Reshaping a minibinder for an HCP-like protein

The target was an HCP-like protein from Rhizophagus irregularis, possibly a single domain of it: MYTADLGHNKAQYNLALMYKDGEGVEKDYNKTFEFSKRSAEGKYYRGVLQLGICYYEGIGTSVNKQKGYELIQEAKILEKRRTK

The starting design was an 87-residue minibinder: MISVEEFLEKSDFSPEVKEQARELLRRNYGDNISEINLFVAELAARYIARYFEATGKLPDLSSDPLLSNMSSNPSALQKALDALDDQ

Folding the sequences together gives this model.
Amino acid sequence: MYTADLGHNKAQYNLALMYKDGEGVEKDYNKTFEFSKRSAEGKYYRGVLQLGICYYEGIGTSVNKQKGYELIQEAKILEKRRTK
Amino acid sequence: MISVEEFLEKSDFSPEVKEQARELLRRNYGDNISEINLFVAELAARYIARYFEATGKLPDLSSDPLLSNMSSNPSALQKALDALDDQ
């Protein structure tokens, strides 16, 4: 089954949150990271921020504080462009 | 390392939001923000801005649980930002 291939960056962000919190599924930080990354690749600003948090806290990946900060800066730019 | 003033000057926040963010950031970091703290500083400032946009009021730095213990809450700040954006 290809539920991870939904083609929608917001849906991938929501899946990441579901696996992070264990909402209706068992918690799985590797899936949290994977879906955050896919959402971020689609340039959804919440997905980019979530990927930043994954790197900052080491959720499903090794801790990388610098990468986390780079991603929050990208999310900030994407968010401003979406609302204007 | 970046000064609090430089961080705020690069921001697009309103004067009211900048003033409160300055107080918060100076209280937590002094005059300068180390690189390891920039992530949380940015999230906290964005939360203040969204709170102000959504409610017309600034959050209370001493009683808001997200701001009174700022250094440990990136996931909680994200959830609060999502909730504010979805209003």

The site lay across the target's helices. From the binder's third helix, F39 rested against target G52, I53, Y56, G68 and I72, while E42 paired with target K76, and R46 and R50 with target E79. The fourth helix reached a more polar stretch, including target Y13, K20, D21, Y45 and R46. All structures and binding changes here were predicted by computer, not measured. Each mutant carried binder substitutions and was compared with the current lead, initially the starting design.

The first mutant, D85E, was computed to be essentially neutral. The longer acid kept the hydrogen bond to target Y45 and added salt bridges to target R46 and R82, but stayed near the like charge of target E79. The extra pairing brought no clear benefit, and the starting design remained the current lead.

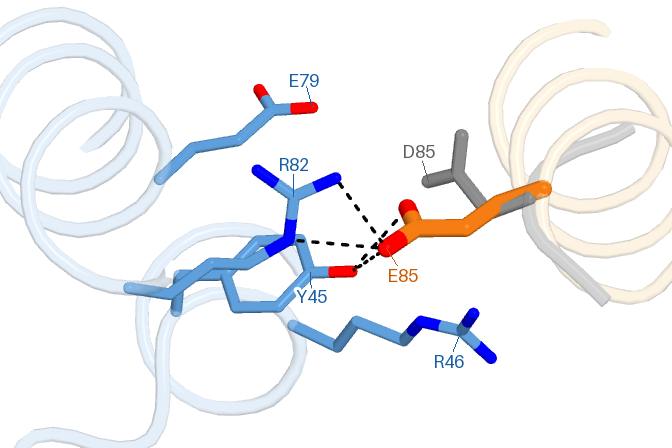
D85E near target Y45, R46, E79 and R82, with the old side chain gray, the new one orange and the target's residues blue. In every panel, a dashed line is a polar contact in that particular model; the discussion ignores those that don't recur across predictions.

I36Q, L81Y and D82E together were computed to be favorable. Q36 preserved a backbone hydrogen bond with target Y56. Where L81 had made no lasting contact, tyrosine lay against target E79 and hydrogen-bonded to it. E82 still engaged target Y13 and R46, exchanging the salt bridge with that arginine for a backbone hydrogen bond. Binder R46 also gained contacts with target K76 and the I72 backbone. All three substitutions were carried forward, their separate contributions unresolved.

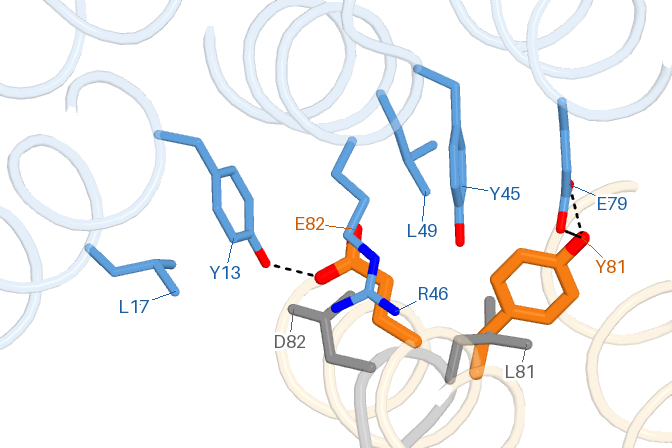
D82E and L81Y with target Y13, R46 and E79.

For R50E, Q78E and D86Y, the computed change was strongly unfavorable, and no reliable complex emerged. Binder R50 had paired with target E79, Q78 had leaned on target L49 and I53, and D86 had paired with target R46. Charge repulsion, an acid beside greasy side chains and a lost salt bridge were all plausible causes.

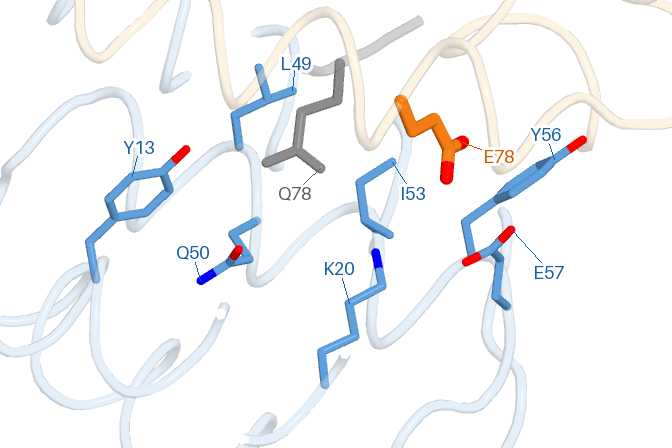
Q78E, overlaid on the earlier pose, near target L49, Q50 and I53.

Combining F39Y, E42R and E82K was also computed to be very unfavorable, leaving the binder's placement uncertain. The substitutions added a hydroxyl to a ring in largely nonpolar surroundings, and put positive charges where acids had faced target K76 and R46. Any of these could have done the damage.

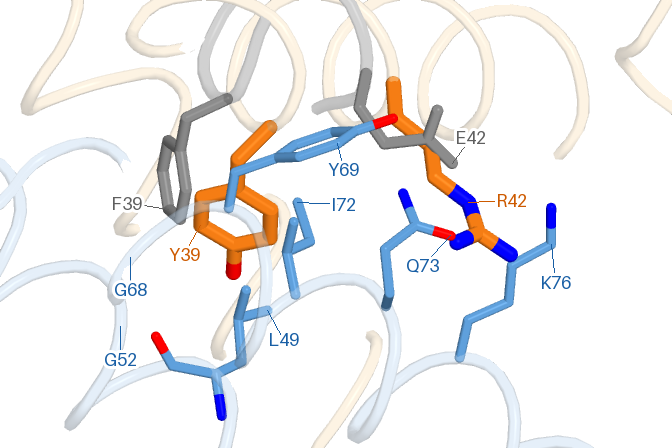
F39Y and E42R, overlaid on the earlier pose, with target G52, I72 and K76.

E42W with R50M was computed to be sharply unfavorable. No trustworthy arrangement was found, but neither neutral replacement could have kept the salt bridges from binder E42 to target K76 and binder R50 to target E79. Hydrophobic bulk seemed a poor substitute for at least one of those charges.

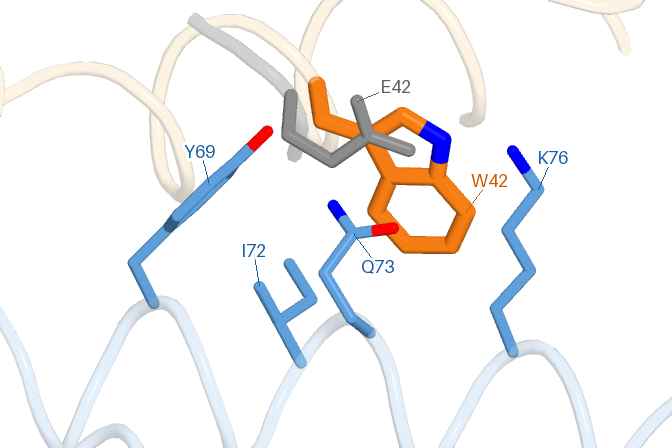
E42W, overlaid on the earlier pose, beside target I72 and K76.

The mutant carrying F39M, R50H and E82D was computed to be highly unfavorable. Methionine retained most of the phenylalanine's neighbors but lost target Y69, and histidine only grazed target E79. D82 formed a salt bridge with target R46, while binder R46 let go of target I72 and K76. The loss may have been spread over several positions.

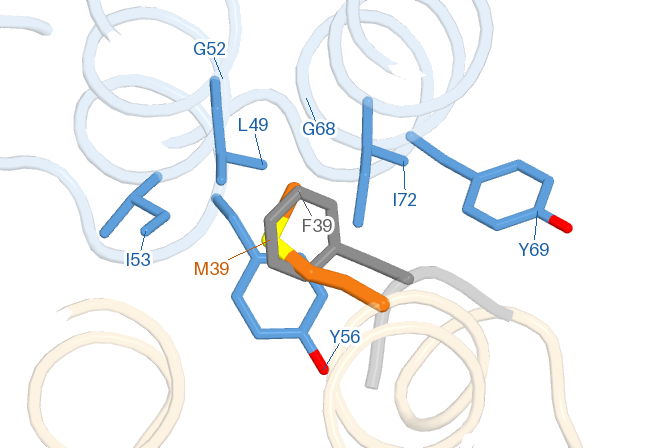
F39M among target G52, I53, Y56, Y69 and I72.

Pairing D12H with D85E was computed to be unfavorable. D12, in a binder loop, had formed a salt bridge with target K80, and histidine made no stable contact. E85 repeated the contacts D85 made in the current lead. Since D85E had been neutral earlier, the loop substitution was the likelier culprit.

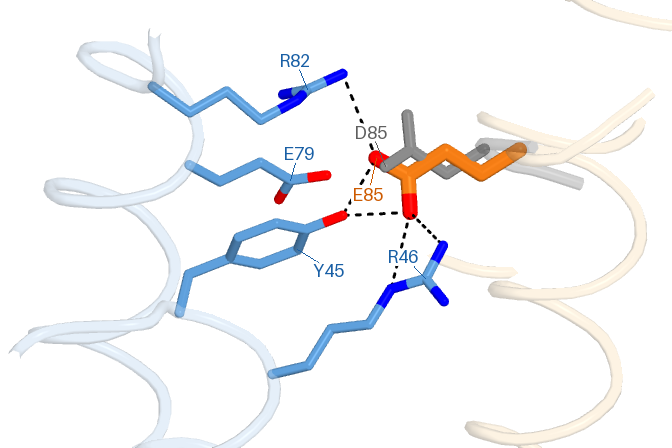
D85E facing target Y45, R46, E79 and R82.

On its own, the reversion E82D was computed to be unfavorable. The shorter acid kept its hydrogen bonds and gained a salt bridge with target R46, yet no longer packed against target Y13. Binder R46 also lost its bond to the backbone of target I72. Glutamate's extra methylene apparently mattered more than the added ion pair.

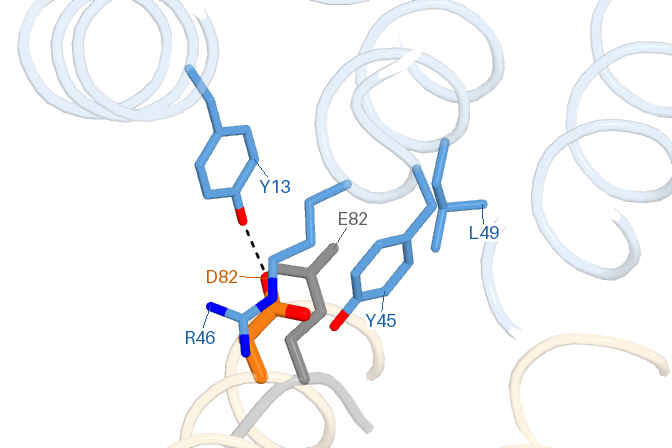
E82D between target Y13 and R46.

E82P was computed to be severely unfavorable, with no dependable binding geometry. Proline could not reproduce glutamate's side-chain hydrogen bond to target Y13 and, lacking an amide hydrogen, may also have distorted the fourth helix.

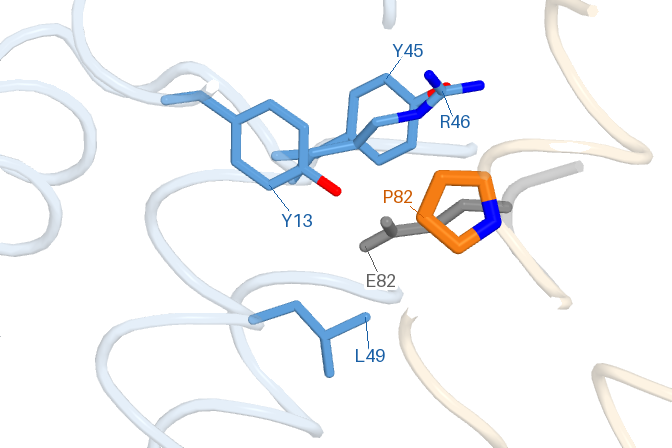
E82P near target Y13, Y45 and R46.

S75Y with D85E was computed to be favorable. Serine had hydrogen-bonded to target K20 and E57; tyrosine instead spread across target L17, K20, D21 and Q50 and hydrogen-bonded to D21. E85 kept the aspartate's partners, so the ring's broader coverage probably supplied the gain, despite binder R46 losing its hold on target I72 and K76. Both substitutions entered the current lead.

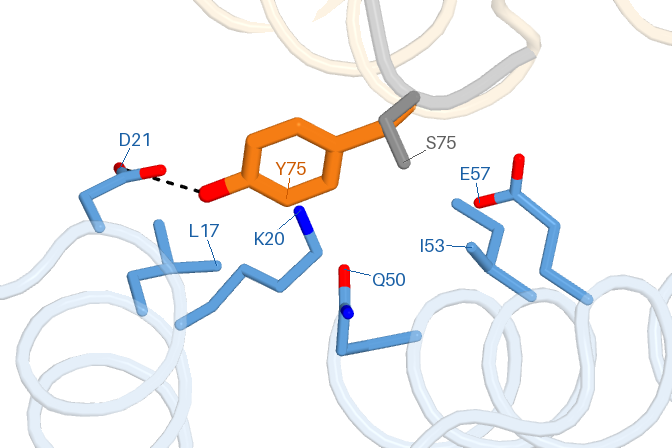
S75Y against target L17, K20, D21 and Q50.

Next came L43V, which was computed to be favorable and was kept. Leucine had nestled against target L49 and I72, whereas valine only brushed I72. Those contacts did not explain the improvement, though a smaller side chain may have let its neighbors settle more comfortably.

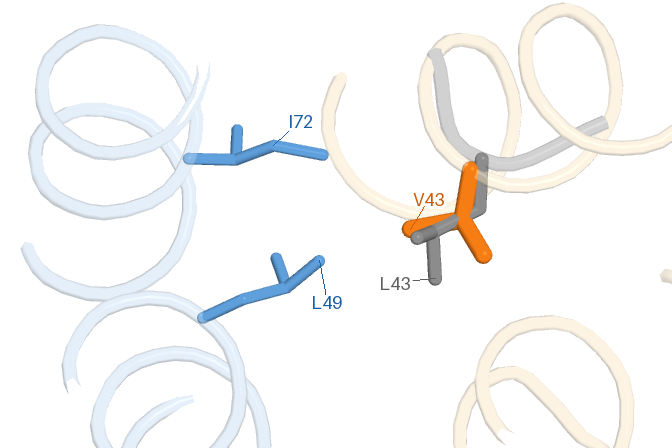
L43V beside target L49 and I72.

Introducing P74L and Y75S was computed to be unfavorable. Leucine added target I53 to the proline's contacts with target Y56 and E57, but serine kept only a hydrogen bond to target K20. The result fitted the idea that the tyrosine's coverage was valuable, although losing the proline could also have contributed.

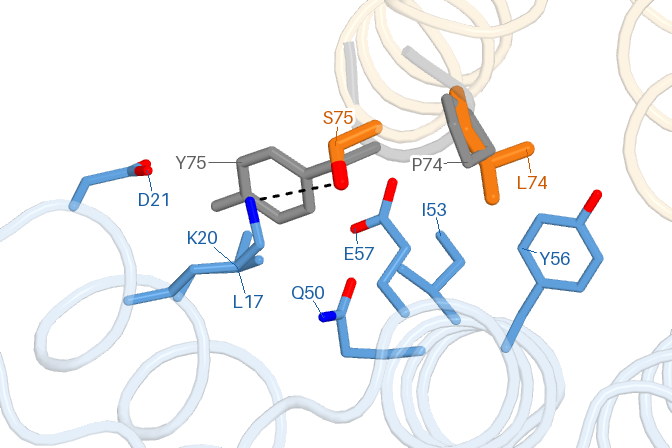
Y75S and P74L with target L17, K20, D21, I53 and Y56.

F39V plus E82K was computed to be deeply unfavorable, and the binder could not be placed with confidence. Valine was probably too small to span the surface that phenylalanine covered, from target G52 to I72, and lysine brought a positive charge toward target R46. The two effects could not be separated.

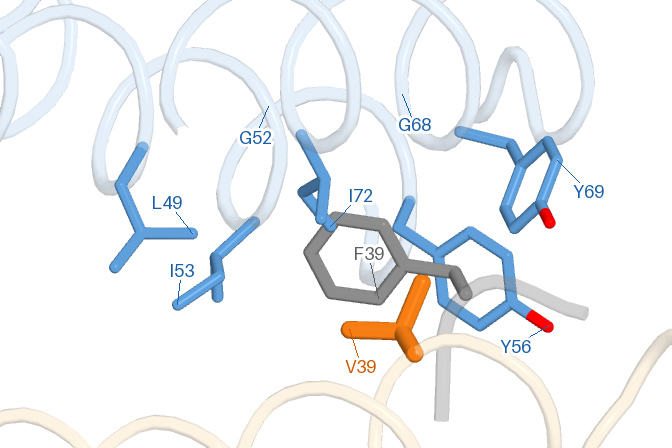
F39V amid target G52, I53, Y56, G68 and I72.

With L38I and Y75E, the computed effect was heavily unfavorable, and no convincing complex formed. L38 had rested on target Y69, a fit that isoleucine's branching might have altered. Glutamate at binder position 75 removed the ring and put an acid near target D21, which looked the more disruptive substitution.

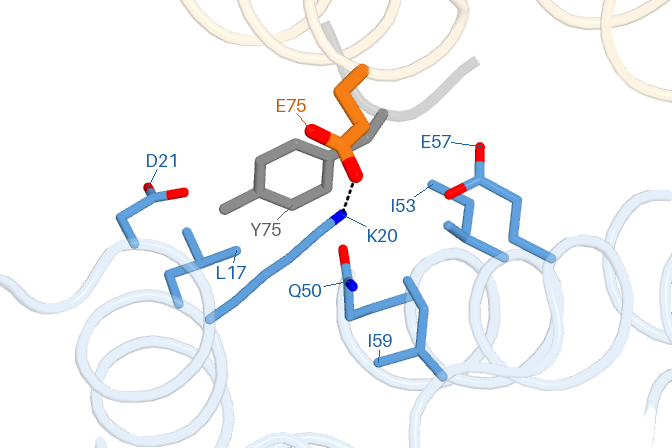
Y75E near target L17, K20, D21 and E57.

E42D, R46W and D86E were jointly computed to be strongly unfavorable, again without a credible pose. Each altered a salt bridge: the acid facing target K76 was shortened, the arginine facing target E79 became a bulky neutral ring, and the acid facing target R46 was lengthened. Length or charge could have been responsible.

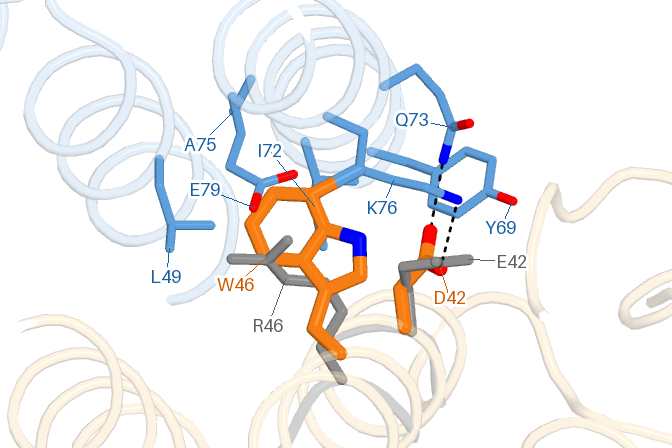
R46W and E42D with target I72, K76 and E79.

The combination of F39L and E85Q was computed to be very unfavorable, and its docking was unresolved. Leucine kept the hydrophobic character but gave up the flat ring, while glutamine removed the charge that had paired with target R46 and R82. Neither substitution was tested alone.

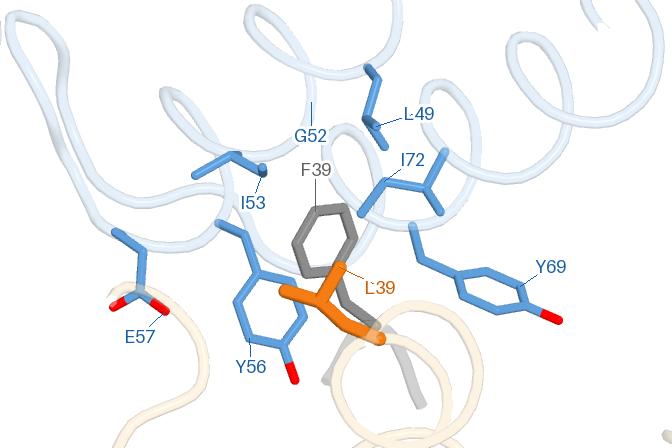
F39L near target G52, I53, Y56, Y69 and I72.

E82K by itself was computed to be severely unfavorable and yielded no reliable pose. Glutamate had hydrogen-bonded to target Y13 and lain along target R46, where lysine would presumably be repelled. This substitution alone might therefore have accounted for the earlier mutants that contained it, leaving F39Y, E42R and F39V unjudged.

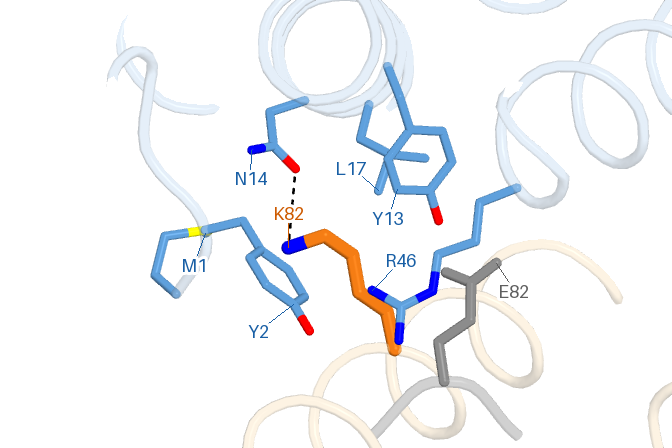
E82K near target Y13, L17 and R46.

The best design overall carried I36Q, L43V, S75Y, L81Y, D82E and D85E. It was computed to be far more favorable than the start, with a confidently predicted interface. Its sequence was: MISVEEFLEKSDFSPEVKEQARELLRRNYGDNISEQNLFVAEVAARYIARYFEATGKLPDLSSDPLLSNMSSNPYALQKAYEALEDQ

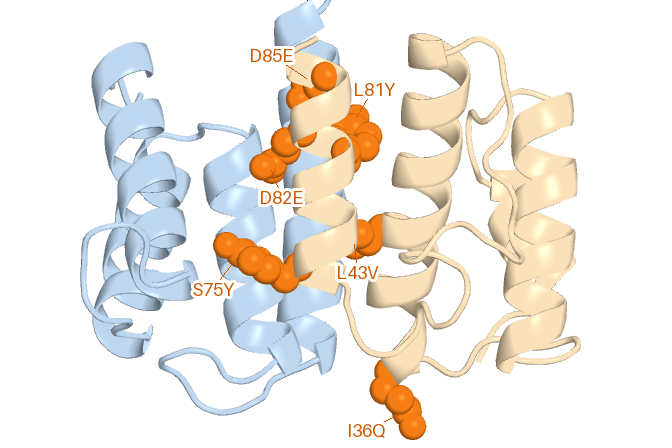
The final complex, with the target pale blue, the binder pale orange and the side chains that differ from the start as orange spheres.

What did this target want from a binder? The predictions favored a hydrophobic center, with binder F39 covering the surface around target G52, I53, Y56 and I72, and valine rather than leucine at nearby position 43. Every mutant that replaced F39 fared badly, though always with other substitutions present. Tyrosines suited binder positions 75 and 81, where they combined packing with hydrogen bonds to target D21 and E79, respectively.

Around that center, the predictions favored complementary charges: binder acids at 12 and 42 for target K80 and K76, binder arginines at 46 and 50 for target E79, and binder acids at 85 and 86 for target R46. The clearest preference was for glutamate at binder position 82, long enough to pack beside target R46 while hydrogen-bonding to target Y13. The predictions argued against aspartate there, and strongly against lysine or proline. More tentatively, they argued against removing the ring at binder position 39 or 75, or giving up the established charge pairs.